The target is peptide deformylase from Micrococcaceae.

Target sequence: MSILPVRLIGDPVLRETAASVSGDPARYAGLVADMFETMDAVSGVGLAAPQIGASVRIFTFDDRRGSRGVCVNPVIVERVPAESDDAGAPESVTEGCLSVPEIAGVVGRSGRVVVSYTAMDGTEATLEAEGLLAAIMEHETDHLDGRLFIDRLTGDARREAMRRVRAADYGVSGARVAQSRASSVSSAFGATATSFGAPARSAVGGGAPRGGRP

Starting minibinder sequence: RRTIIFLLPLDGPFKKRKHRLEIVIELLEKYLGKIYPELYEKYRRILEEAFEKGAKKPVRIEVEVD

This is the structural model for those sequences.
Amino acid sequence: MSILPVRLIGDPVLRETAASVSGDPARYAGLVADMFETMDAVSGVGLAAPQIGASVRIFTFDDRRGSRGVCVNPVIVERVPAESDDAGAPESVTEGCLSVPEIAGVVGRSGRVVVSYTAMDGTEATLEAEGLLAAIMEHETDHLDGRLFIDRLTGDARREAMRRVRAADYGVSGARVAQSRASSVSSAFGATATSFGAPARSAVGGGAPRGGRP
Amino acid sequence: RRTIIFLLPLDGPFKKRKHRLEIVIELLEKYLGKIYPELYEKYRRILEEAFEKGAKKPVRIEVEVD
């Protein structure tokens, strides 16, 4: 097992549609072990295989609330919008990403999803996810389709994120992101839970932009 | 107002496709079966026919809810 370098935005692998896994998923057991070690080293809540340079449809997750695993060939077969609170705005999550260091933003995600996937033992399984776990599922699935969370930002947040990406010149620093876990809890959501309006602050729902999904 | 999205991919081996079909039908029934049973039956038929015909494009169903 090893901690692998995390690829940064600008690397073409992050924009590819990852290949489906055919045959026995157990042949990827080494990759999956490396993915868990890499995710854990940065205290991440999710990692998609393209983020470590493997263009295959696999992601790992750990919501730090008892839900930990790996999904092979995941498909989100149902998306239910987040319920609106008092202002009619759907709940949202402040997200960051290991592949877009030091940038965070509010992304409108589904409130509940159902993921169909293959387990490492080859059995077909489903995962029903709500809240943070649902956002992890959507974020990691996006990676397999070559999409980053910043693609879903809108308005000023999107403009600021793109400006920061351009200024940061990430092409020289991929390995630092994986090794900088103490300075950032970098994951599918990239931000520390406490520094970016973590789910508790974003969970107040009305404080973060939502885009207007309804 | 809000849109629930159901997606049935029809690629891959039969066991995976059948599993996904069964799950999507169950989920669709959960949201429509009691309140809009005719709409549920319409969508169920669409899903089953696409599955049986070996269609290659996924079936996407959007249901608006209050």

All structures here are computed rather than measured, so read every effect on binding as a prediction.

The L27->V mutant shows far poorer predicted binding than the starting design, which serves as the reference. L27, on the binder's first helix, packs against target E78 and V114, and with valine there the binder has no reliable placement. The shorter side chain probably falls short of these residues, and its branching near the backbone suits a helix less well.

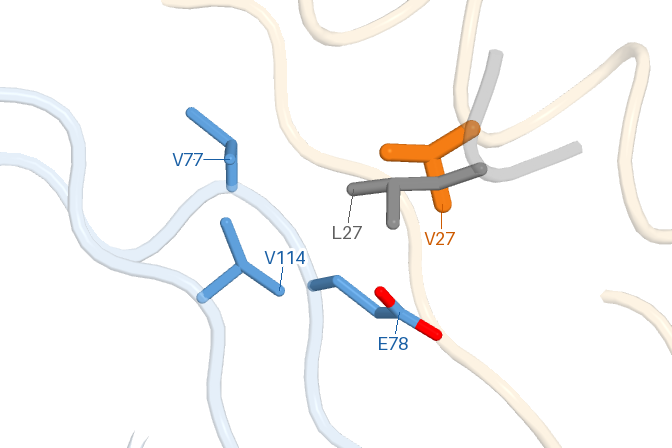
L27->V beside target V77, E78 and V114, with the old side chain in gray, the new one in orange and target residues in blue. The close-ups each come from a single predicted structure, whose polar contacts are dashed; a bond that most other predictions lack is treated as absent in the text.

Under H19->I and V24->Y together, the interface is expected to become far weaker. In the reference, these helix residues rest on target E124 and V77 respectively, while the mutant's position on the target is uncertain. Isoleucine removes a polar ring from beside a glutamate, and tyrosine may crowd V77, but the two effects cannot be separated here.

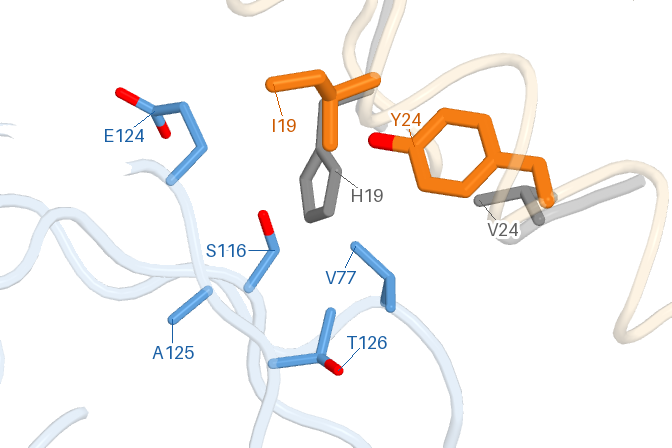
H19->I and V24->Y laid onto the reference pose, with target V77, S116, E124, A125 and T126.

Carrying P9->M, the binder is predicted to attach less firmly. P9 lies in the loop after the binder's first strand and touches target V75. The mutant yields no dependable complex, perhaps because flexible methionine cannot hold the loop in shape as the proline ring does.

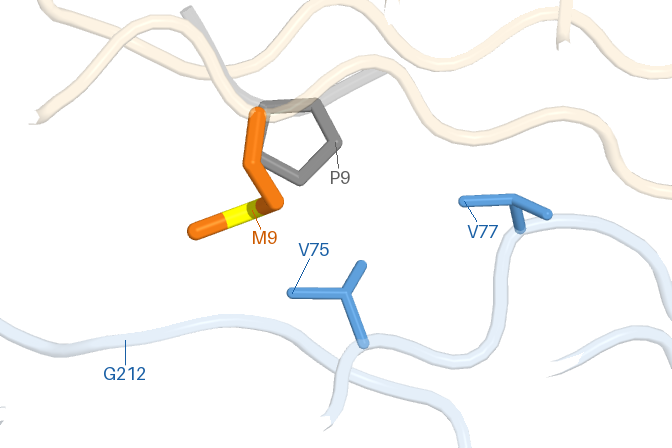
P9->M with target V75, V77 and G212.

The I23->S mutant shows poorer computed binding. I23 extends from the first helix onto target T126, and with serine the bound arrangement is left in doubt. A small, polar side chain plausibly offers too little nonpolar surface to cover the threonine's methyl group.

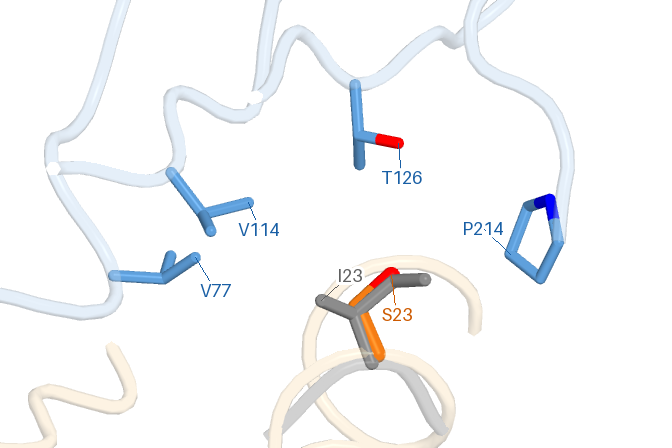
I23->S with target V77, V114, T126 and P214.

With F6->T and R20->P, the modeled interface becomes much weaker. F6, on the binder's first strand, lies against target E78, while R20, on the helix, only grazes target V75 and S116. No trustworthy pose emerges for the mutant. Losing the aromatic ring could be responsible, as could placing proline inside a helix, where it interrupts backbone hydrogen bonding.

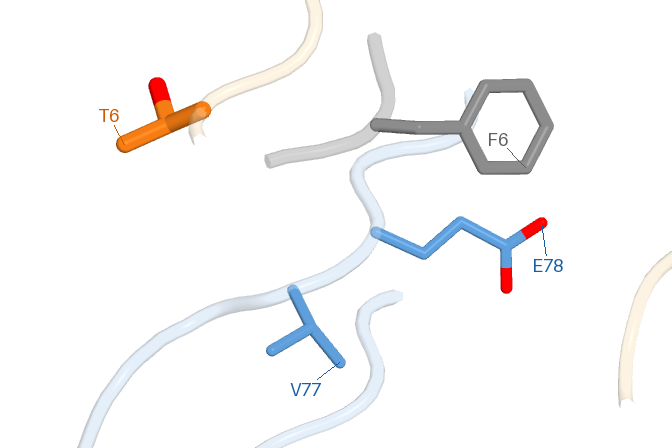
F6->T laid onto the reference pose, with target V77 and E78.

Carrying I4->E, the binder is expected to attach far less firmly. I4, also on the first strand, packs against target E78 and V80, and the mutant cannot be placed with confidence. Glutamate would both give up hydrophobic contact with V80 and bring a negative charge toward E78, a likely source of repulsion.

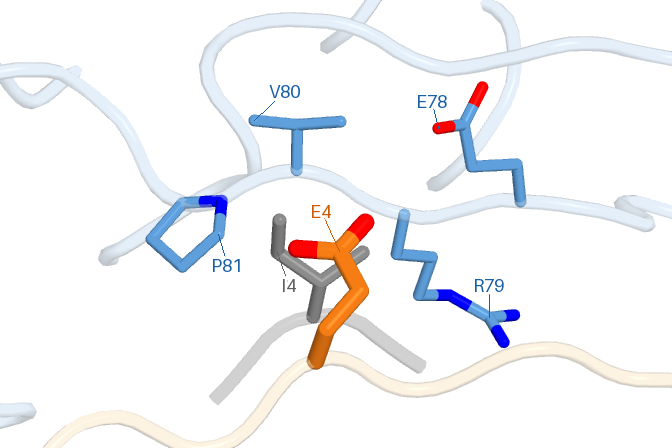
I4->E laid onto the reference pose, with target E78, R79, V80 and P81.

The R2->V mutant shows poorer predicted binding, so the starting design remains the reference. R2 lies against target P81 near the beginning of the binder's strand. Valine may be too short to replace that contact, though the mutant's pose is too uncertain to confirm this.

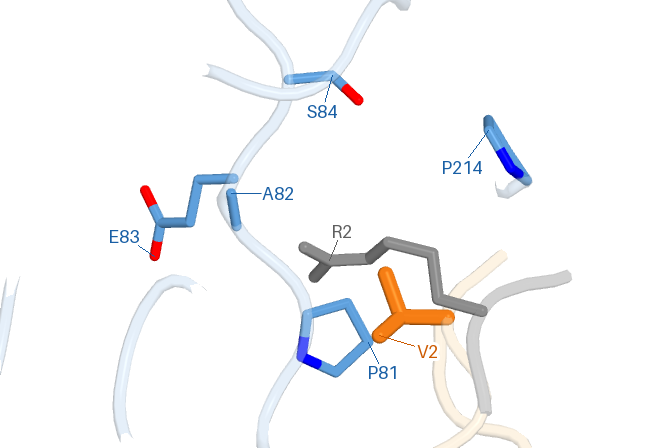
R2->V laid onto the reference pose, with target P81, A82, E83, S84 and P214.

Under I5->E, the interface is predicted to become stronger, and this mutant becomes the reference. Both residues make the same backbone hydrogen bond to target R79, pairing the binder's strand with the target's, so that bond does not explain the gain. A negative side chain may simply suit the positive R79 better than isoleucine does.

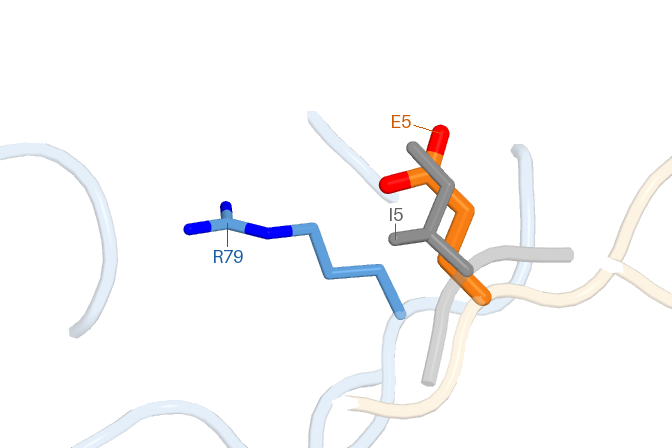
I5->E with target R79.

Carrying I23->V and E26->K, the binder is expected to attach more firmly, and both substitutions join I5->E in the reference. Valine keeps the packing on target T126, consistent with a need for nonpolar surface that serine cannot meet. Position 26, on the same helix, has no lasting target contact with either charge. The contacts do not reveal which substitution helps.

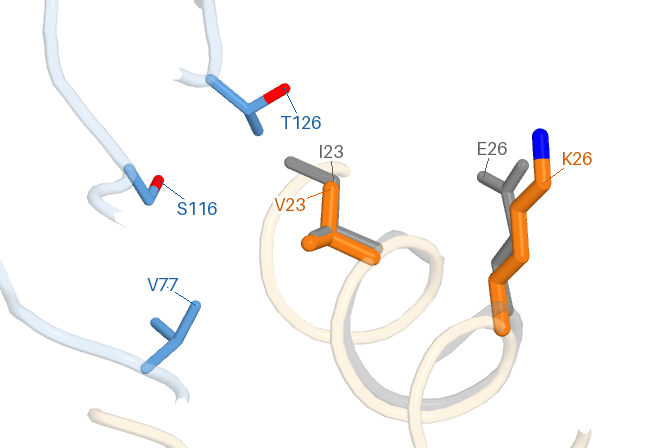
I23->V and E26->K with target V77, S116 and T126.

The V24->F mutant shows far poorer computed binding. Binder V24 sits against target V77, and phenylalanine leaves no well-defined complex. The space between helix and target probably cannot hold an aromatic ring, which would also fit the result for the double mutant containing V24->Y.

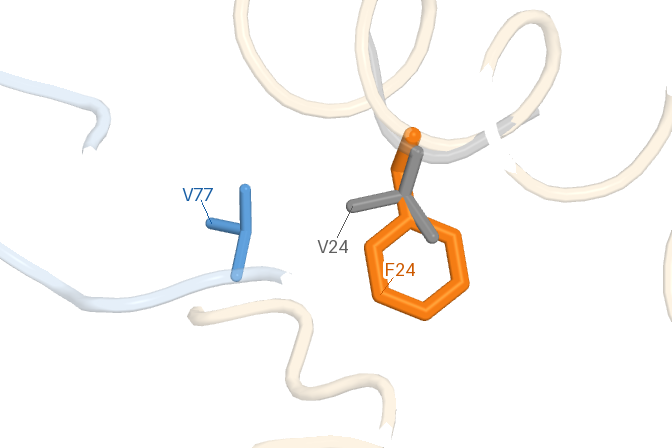
V24->F with target V77.

Under L27->K, the modeled interface becomes weaker. Lysine trades leucine's packing on target E78 and V114 for salt bridges to target E78 and E128, but also comes close to the positive target R112. Among the shifts elsewhere, binder I4 and Y31 gain contacts with E78, while binder V24 loses its packing on target V77 and binder R20 its hydrogen bond to the target's N73 backbone. The salt bridges apparently do not repay the lost contacts and the nearby like charge.

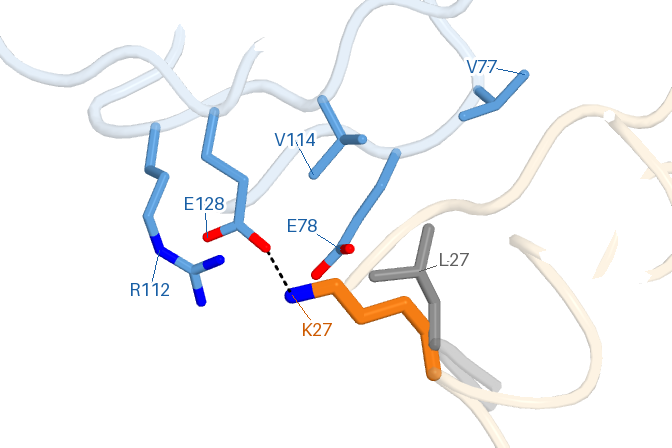
L27->K with target V77, E78, R112, V114 and E128.

Carrying F6->V, the binder is predicted to attach much less firmly. The phenylalanine ring covers target E78 in the reference, whereas the mutant finds no convincing position. Because valine is also hydrophobic and well suited to a strand, the ring's size and flat face are probably what matter. The earlier F6->T may have suffered from the same loss.

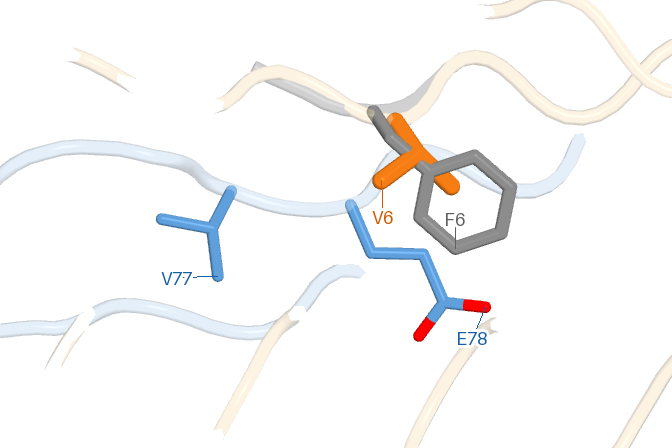
F6->V with target V77 and E78.

The mutant with T3->A and K30->Y shows poorer predicted binding. Strand position 3 only brushes target R79 and P81, before and after. On the helix, tyrosine removes a positive charge from near target R112 but makes no stable contact of its own. Binder R2 also loses its salt bridge to target E83, which may contribute to the decline, although neither substitution can be singled out.

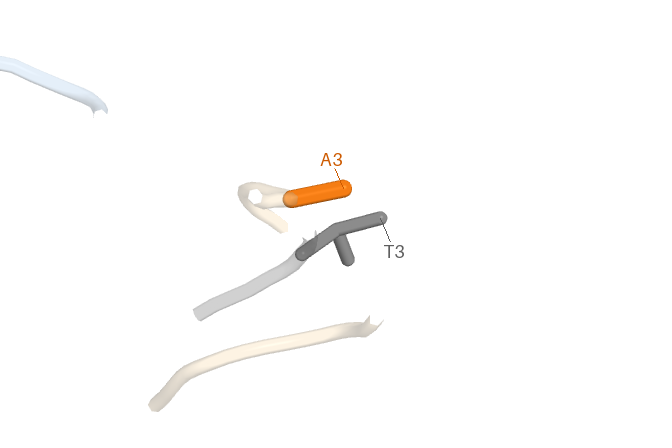
T3->A, with no target residue close enough to be drawn.

Under K16->T, the interface is expected to become stronger, and the substitution enters the reference. K16, early in the binder's helix, hydrogen-bonds to target T118 and meets target E124 through packing and a salt bridge. Threonine keeps the packing and replaces those polar links with a hydrogen bond to E124. Binder H19 gains a hydrogen bond to the target's A125 backbone, and binder I4 and Y31 gain contacts with target E78, suggesting that the shorter residue lets the binder settle more favorably.

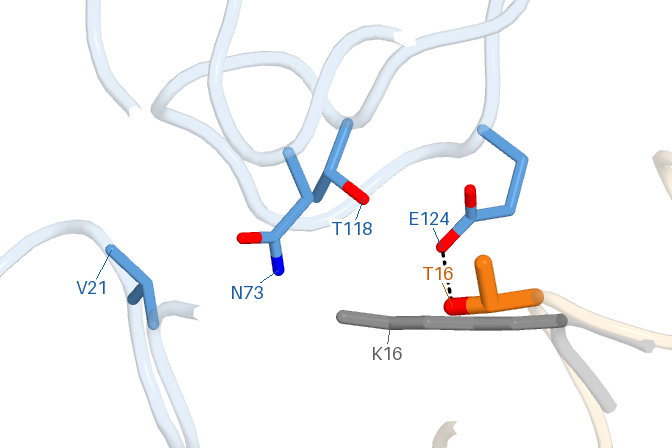
K16->T with target V21, N73, T118 and E124.

Carrying F14->P, the binder is predicted to attach about as firmly as before, and the reference keeps F14. Neither residue makes a sustained contact with the target. The position is at the start of the helix, where proline is generally easier to accommodate than in the middle.

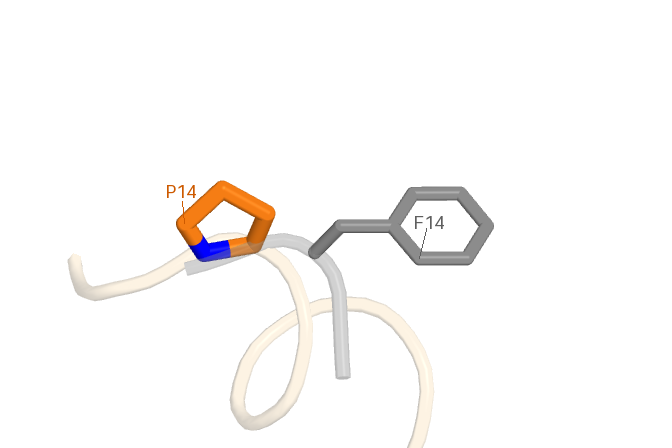
F14->P, with no target residue near enough to be drawn.

The Y36->D mutant shows better computed binding and becomes the reference. Position 36 lies in a binder loop and has no consistent target contact as either residue. Elsewhere, binder R20 gains packing and a hydrogen bond with target S116, while the hydrogen bonds from binder H19 to target A125 and from binder Y31 to target E78 disappear. The benefit seems indirect, and these mixed changes do not clearly explain it.

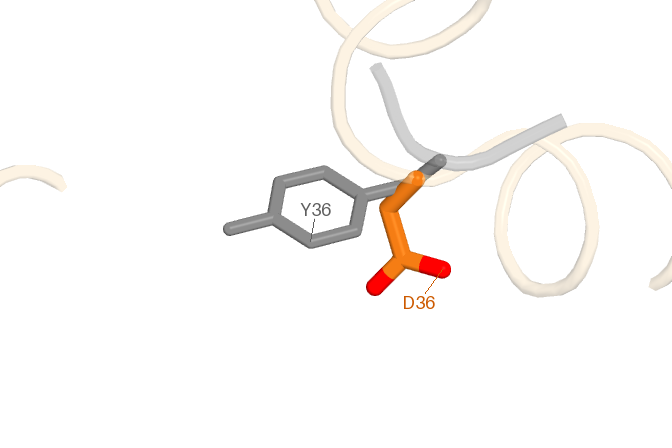
Y36->D, with no target residue within drawing distance.

Under E5->V, the modeled interface becomes weaker, so the reference keeps E5. Valine preserves the backbone hydrogen bond to target R79 but loses the packing that glutamate makes against it in the current reference. Glutamate thus outranks both isoleucine and valine, suggesting that a longer, negative side chain complements this arginine better than a branched hydrophobic one.

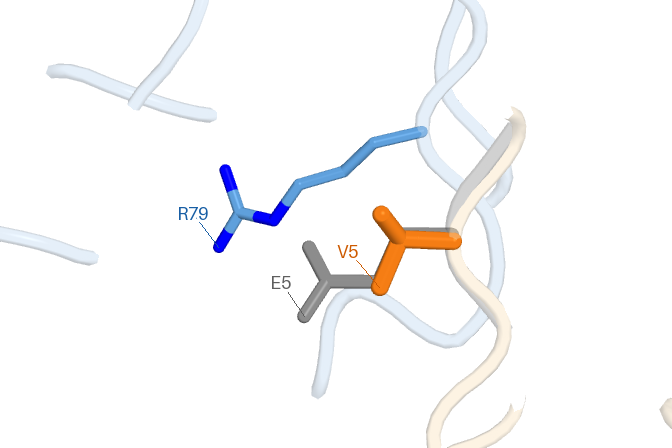
E5->V with target R79.

The best design overall carries I5->E, K16->T, I23->V, E26->K and Y36->D. Its predicted binding is far better than that of the starting design, and its interface is modeled with confidence.

Final sequence: RRTIEFLLPLDGPFKTRKHRLEVVIKLLEKYLGKIDPELYEKYRRILEEAFEKGAKKPVRIEVEVD

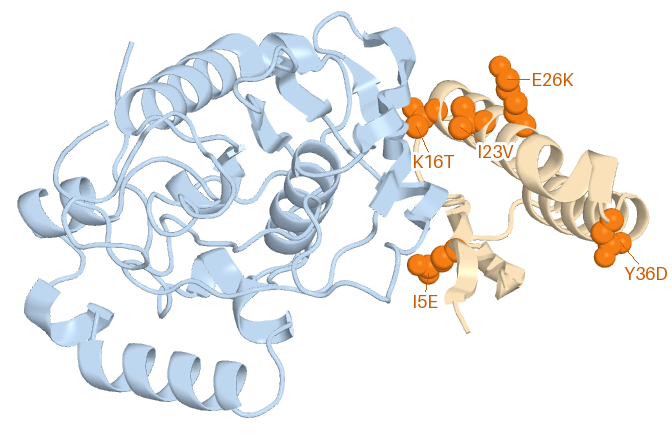
The whole final complex, with the target in pale blue, the binder in pale orange and the side chains that differ from the start as orange spheres.

Against this target, the predictions favor a binder strand that pairs through the backbones of positions 5 and 7 with target R79 and V77. Along that strand they favor arginine at 2 for target P81, A82 and E83, a hydrophobic residue at 4 for target V80, glutamate at 5 beside target R79 and an aromatic ring at 6 over target E78. In the following loop, proline is preferred at 9 against target V75.

On the binder's helix, the predictions favor threonine at 16 for target E124, compact nonpolar residues at 23 and 24 for target T126 and V77, and leucine at 27 for target E78 and V114. Binder K15, H19, R20 and Y31 add contacts, though none is tested alone, and aspartate is preferred to tyrosine at 36, away from the interface. The changes to avoid are shorter side chains at 2, 6 and 27, serine at 23, an aromatic ring at 24, and glutamate at 4 or lysine at 27 in place of hydrophobic packing, even where new salt bridges form.